# Designing a minibinder for ferredoxin

The target is ferredoxin from Pseudomonadota.

Target sequence: MYTPQTEPQKTSTAAFQSMQPCIDNCNRCAQTCLQTAMNQCLEMGGRHVEPEHFRLMICCAEICRLSANFMLSSSPFHTRTCEVCAEICEACAKDCASIGDMDECVSICRECAESCKQMASMATH

Starting binder sequence: AKPQITEAEILYIAALFMDYLDGYLDQGQADSAEDDFGKMIKLLRKWARDPYLTDEEKATLKRRLDEVEAEFKRRLKAARA

Backbone model:
Amino acid sequence: MYTPQTEPQKTSTAAFQSMQPCIDNCNRCAQTCLQTAMNQCLEMGGRHVEPEHFRLMICCAEICRLSANFMLSSSPFHTRTCEVCAEICEACAKDCASIGDMDECVSICRECAESCKQMASMATH
Amino acid sequence: AKPQITEAEILYIAALFMDYLDGYLDQGQADSAEDDFGKMIKLLRKWARDPYLTDEEKATLKRRLDEVEAEFKRRLKAARA
């Protein structure tokens, strides 16, 4: 359960280092999803620009960027955003795999989903 | 029946495209921005023709996308000046 305090709890350098792989995956996933949607998907057309697929790519990029920023800023909500991020990344990976020709997105979304699941499981509430 | 994508979603994605393209313009990559804009505006106009959007929604989208295109052209001209 979130417990408000007059001052935020300080996060140690060691705690940031333990979160760094999830932060890195989220930033990579956000960049890859956005770059792929804006470049490769637009060029390929067809299924790659269907609204549901494009929306999911954008949503995935947005939640990954938000999750990385929450971890970097020591937000107490980062485990909850990582929970949503893992779900969206899993959905995005499945969608990209079903369309084909999106191996990089499939790979990073799966890696990001797994690290976000682990981060979300650290929540006390 | 509902459209595959709503008026609000089309306009939200248009704003994201414009922010993305500003990055190219700020880095002096005006030709790349122009090419990507052409693909992006064509896609948005295709989505705006969804048969389940109302006539009012389609009219609003046409006006708003025309404004987006005019704004991009202004930014492109400024970046090439």

All structures and binding outcomes here come from computed models of the complex, not from measurements.

## Contacts around target F54 and R55

Problem: Do the binder edits E9F, Y12F and F17A together improve or worsen binding?

Solution: They greatly worsen predicted binding, so the starting sequence remains the working design. The edits remove E9's salt bridge with target R55, F17's ring against target M38 and F54, and Y12's hydroxyl near target E62. The variant cannot be placed reliably on the target, and no single edit can be blamed.

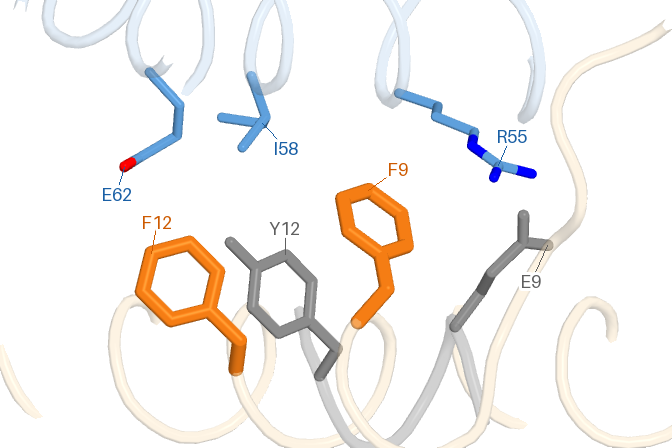
E9F and Y12F near target R55, I58 and E62, with old side chains gray, new ones orange and target residues blue. The close-ups each come from a single predicted structure, whose polar contacts are dashed; the discussion ignores those that don't recur across predictions.

Problem: Would a variant with Q4V, E9Y and W47V outcompete the working design?

Solution: No, it is predicted to lose badly. In the working design, Q4 hydrogen-bonds to target E50, E9 pairs with target R55, and W47 covers target P51 and F54 while hydrogen-bonding to the backbone of target V49. The replacements plausibly surrender both polar bonds and buried surface, but no dependable bound arrangement emerges to confirm this.

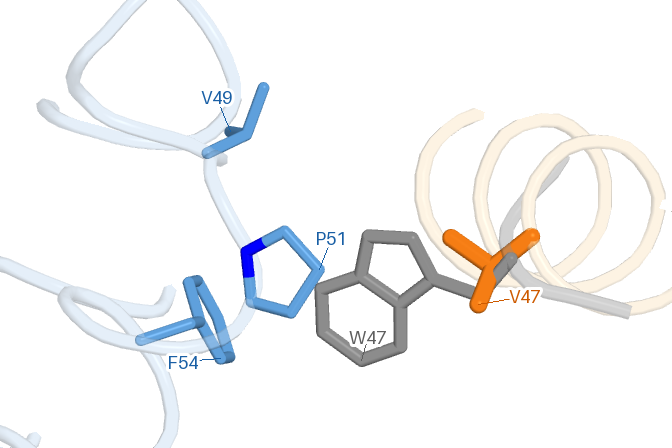
W47V beside target V49, P51 and F54, with the variant overlaid on the working design's pose.

## The two binding helices and the N-terminal loop

Problem: What is the binding outcome of D36L?

Solution: A large predicted improvement, and the edit is carried forward. D36, on helix 2, has no stable partner, whereas leucine rests against target N39. Binder M40 also gains contact with target F54 as F17 loses it. Leucine is probably easier to bury here than an unpaired carboxylate.

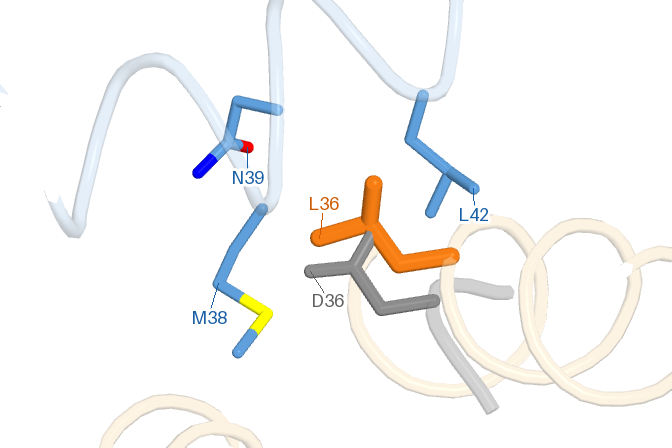
D36L with target M38, N39 and L42.

Problem: What happens to binding if we go with I5D?

Solution: Modelled binding gets much weaker, and I5 stays. This loop isoleucine lies against target P51, and with aspartate the binder has no convincing placement. A small, charged side chain is probably a poor partner for proline's nonpolar ring.

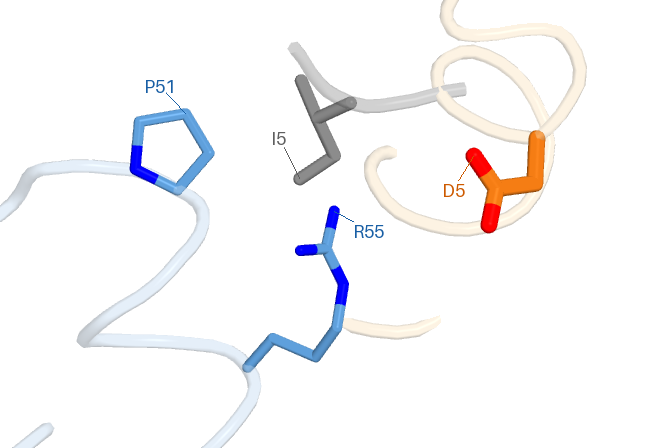
I5D near target P51 and R55, with the variant overlaid on the working design's pose.

Problem: True or false: I5F with M40A strengthens binding.

Solution: False; predicted binding weakens, and neither edit is kept. F5 still meets target P51 and also reaches target R55. On helix 2, A40 retains methionine's contact with target L42 but loses target F54, which binder F17 picks up. Either the bulky ring or the shortened side chain could be responsible.

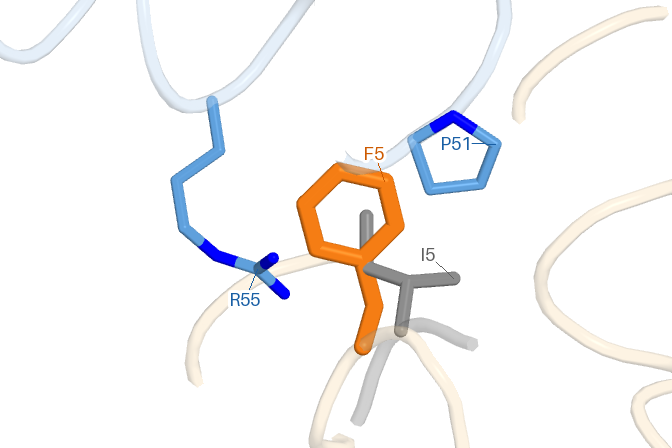
I5F with target P51 and R55.

Problem: Does D19A improve or worsen binding?

Solution: It worsens predicted binding sharply, so D19 stays. This helix 1 aspartate has no consistent contact with the target, yet the alanine variant yields no trustworthy complex. The contacts do not explain the result.

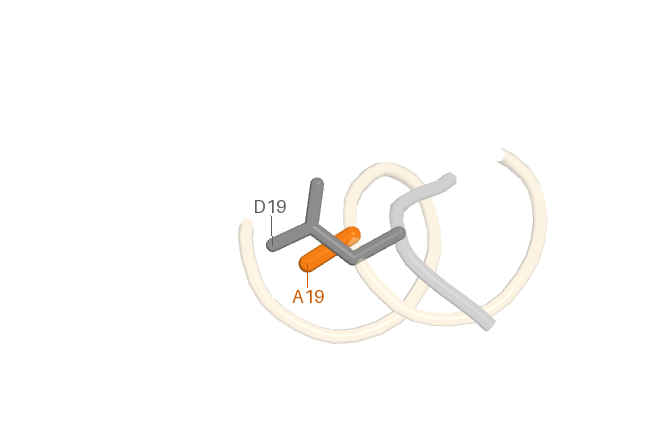
D19A, with no target residue close enough to draw.

Problem: Would a variant with I5M, Y12H and D35R outcompete the working design?

Solution: Yes, it is predicted to, and it becomes the working design. M5 preserves the contact with target P51, and H12 keeps the hydrogen bond to target E62, though with less packing. On helix 2, D35 places a negative charge near target E43, whereas R35 forms a salt bridge with it, and binder L36 now touches it too. Turning repulsion into attraction is a likely explanation, although that edit is not tested alone.

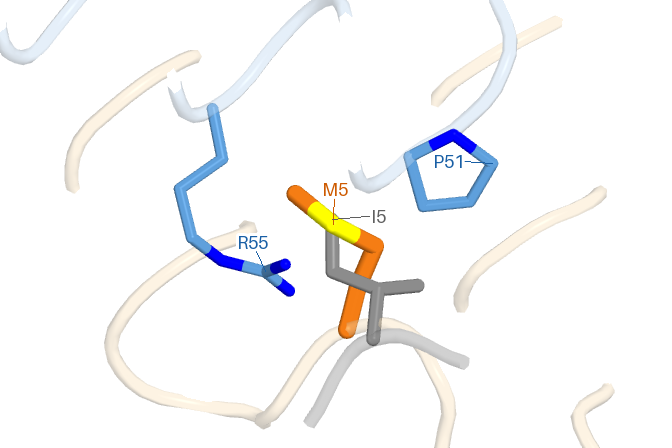
I5M with target P51 and R55.

## Around target M38, N39 and L42

Problem: What is the binding outcome of Y20V, Y24H and L36W?

Solution: A predicted reduction, so the edits are dropped. Y20 spans target L34, Q35 and M38, while valine misses Q35. The hydrogen bond from binder position 24 moves from target N39 to Q35, and W36 keeps target N39 but loses target E43. Added contacts from binder H12 and F17 apparently fail to compensate.

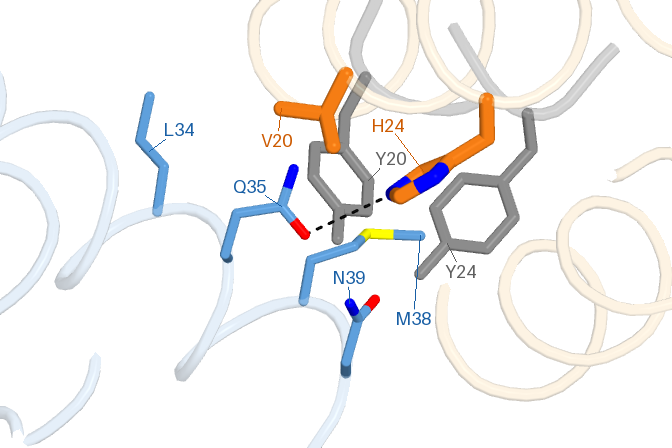
Y20V and Y24H with target L34, Q35, M38 and N39.

Problem: What happens to binding with Q4V, L16K and L36I?

Solution: It gets far weaker in the prediction, and the working design stands. V4 preserves the loop's contacts, and K16 trades leucine's glancing contacts for a salt bridge with target E62. I36 only grazes the target, where leucine sits against target N39 and E43. Isoleucine's branching or the cost of partly burying lysine may outweigh the new charge pair.

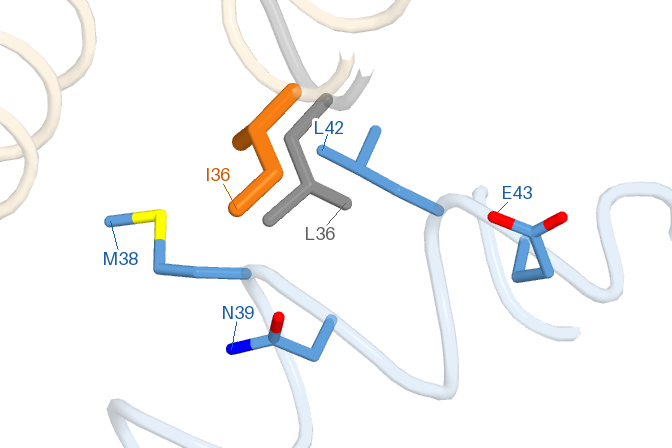
L36I with target M38, N39, L42 and E43.

Problem: True or false: I13M, Y20L and L36H together strengthen binding.

Solution: False; computed binding is much weaker, and none is kept. Binder residue 13 shifts from target F54 to R55 and I58, while L20 holds only target M38. H36 meets target M38 and N39 but leaves target E43, which also loses its salbridge partner, binder R35. The damage may be spread across both helices.

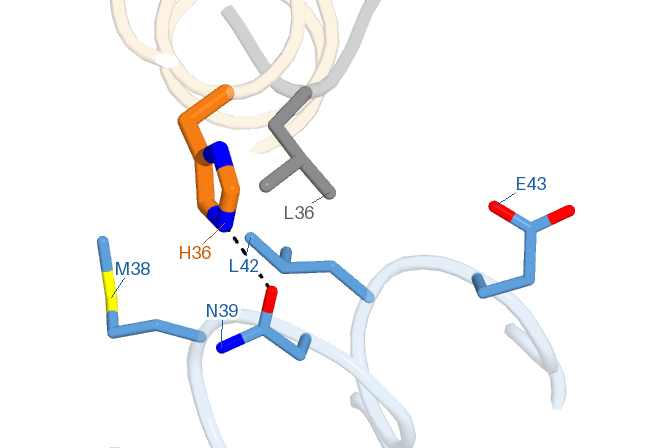
L36H with target M38, N39, L42 and E43.

Problem: Does M40V improve or worsen binding?

Solution: It worsens predicted binding, so M40 remains. Methionine reaches both target L42 and F54, but valine reaches only L42. A longer, unbranched side chain probably suits this site better, and valine is also less comfortable in a helix.

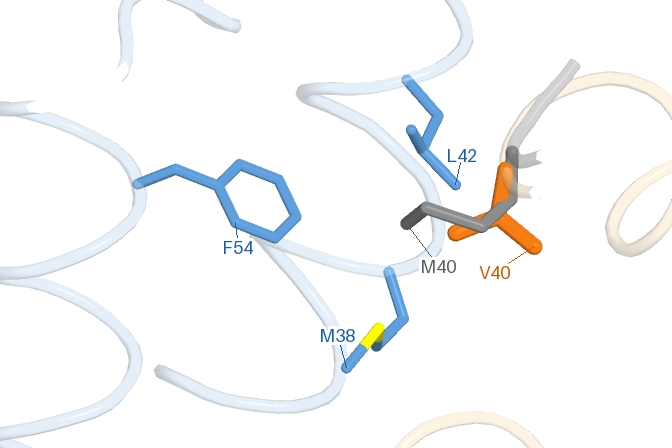
M40V with target M38, L42 and F54.

Problem: Would a variant with E9Y and K39Q outcompete the working design?

Solution: No, it is expected to lose by a wide margin and is set aside. Y9 still touches target R55 and Q39 still touches target E43, but neither neutral residue can preserve the original salt bridge. Binder I13, F17 and Y20 also lose some packing. The missing charges are a plausible cause, though their shares cannot be separated.

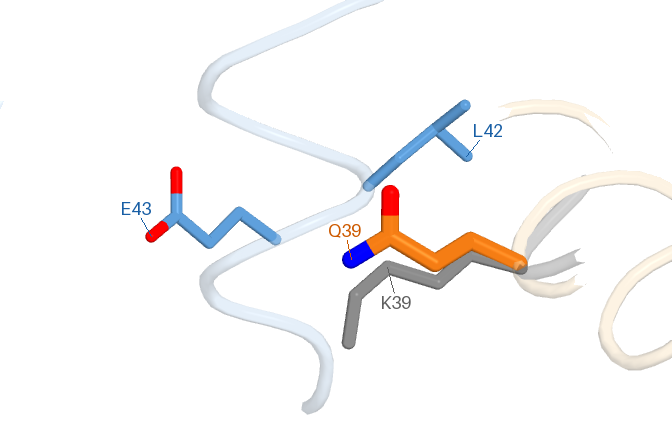
K39Q with target L42 and E43.

Problem: What is the binding outcome of F17A with L21F?

Solution: A predicted improvement, and both edits join the working design. A17 gives up target L42 but keeps target M38, which F21 now also contacts, where L21 had no regular partner. Binder M5 additionally reaches target R55. The ring effectively moves one turn along helix 1, and alanine may make room for it.

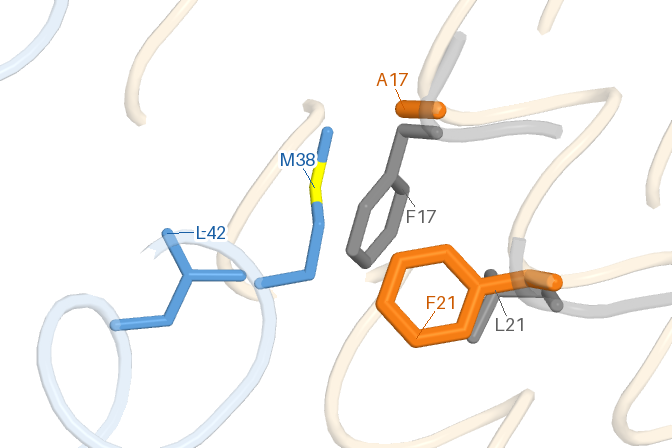
F17A and L21F with target M38 and L42.

Problem: What happens to binding if we go with K39L, M40Q and A78E?

Solution: Predicted binding is roughly unchanged, so the working design stays. L39 lies against target L42 and E43 as lysine does, and E78, on helix 3, makes no lasting target contact. Q40 keeps target L42 but loses target M38 and F54. Its methionine-like length may make it tolerable, or the other edits may offset a loss.

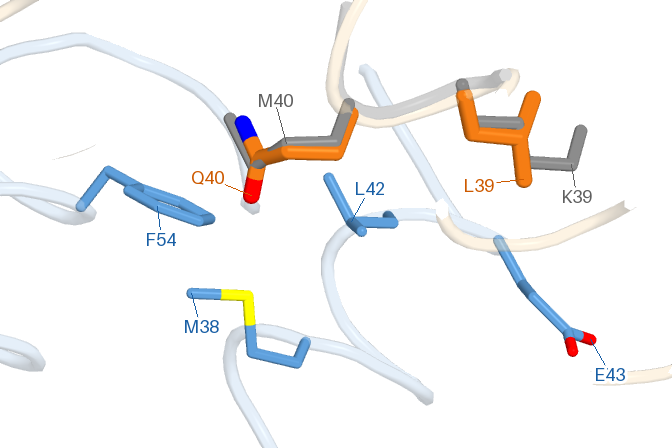
M40Q and K39L with target M38, L42, E43 and F54.

## Helix 1 and the edges of the interface

Problem: True or false: L16I strengthens binding.

Solution: False; modelled binding is essentially unchanged, and L16 is retained. Leucine leans on target I58, whereas isoleucine only brushes it and target L34, M38 and E62. Close packing at this position seems to contribute little.

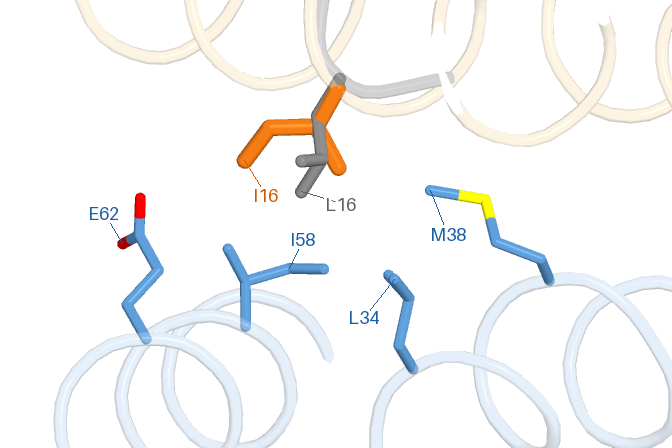
L16I with target L34, M38, I58 and E62.

Problem: Do I13S and A17F together improve or worsen binding?

Solution: They worsen predicted binding severely and are not adopted. Small, polar S13 loses isoleucine's contact with target F54. The restored F17 touches target M38 and F54, but binder F21 loses its hold on target M38. The two rings may compete for space, though the loss at position 13 could matter as much.

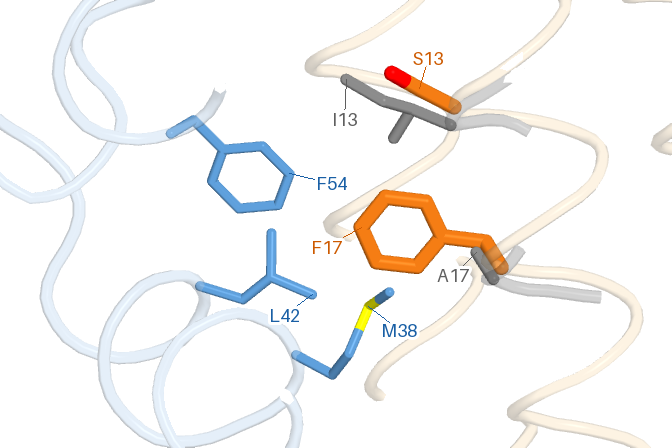
A17F and I13S with target M38, L42 and F54.

Problem: Would a variant with Q4A, K39L and K58R outcompete the working design?

Solution: Plausibly not; they are predicted to be evenly matched, and the edits are left out. A4 keeps the contact with target P51 and the backbone hydrogen bond to target R55, which needs no glutamine side chain. L39 again preserves packing against target L42 and E43, and neither residue at binder position 58 engages the target.

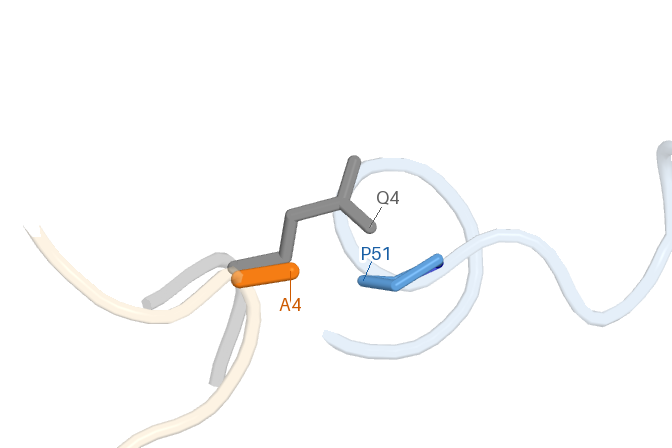
Q4A with target P51.

## The whole interface

The best design overall carries I5M, Y12H, F17A, L21F, D35R and D36L, and is predicted to bind far better than the start.

Final binder sequence: AKPQMTEAEILHIAALAMDYFDGYLDQGQADSAERLFGKMIKLLRKWARDPYLTDEEKATLKRRLDEVEAEFKRRLKAARA

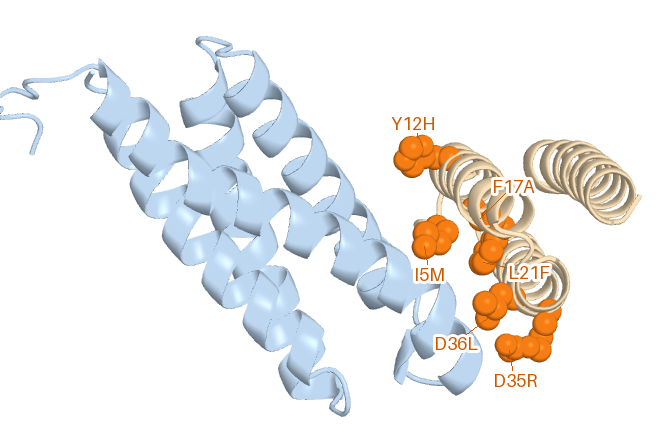
The final complex, with the target pale blue, the binder pale orange and side chains that differ from the start as orange spheres.

The predictions favor a nonpolar center flanked by complementary charges. The clearest single gain is leucine at binder position 36, against target N39 and E43. Variants with tryptophan, isoleucine or histidine there fare worse, though each carries other edits. Around target M38 and F54, the favored binder set is I13, Y20, M40 and a small A17 paired with aromatic F21. Target P51 is best matched by nonpolar partners such as binder M5 and W47.

At the edges, the models favor binder E9 opposite target R55 and binder R35 opposite target E43, with H12 and Y24 hydrogen-bonding to target E62 and N39. Binder positions 4, 16 and 39 tolerate some nonpolar substitutions. The predictions argue against aspartate at binder position 5 or 36, valine at 40 and alanine in place of D19, and, less directly, against replacing E9 or shrinking Y20.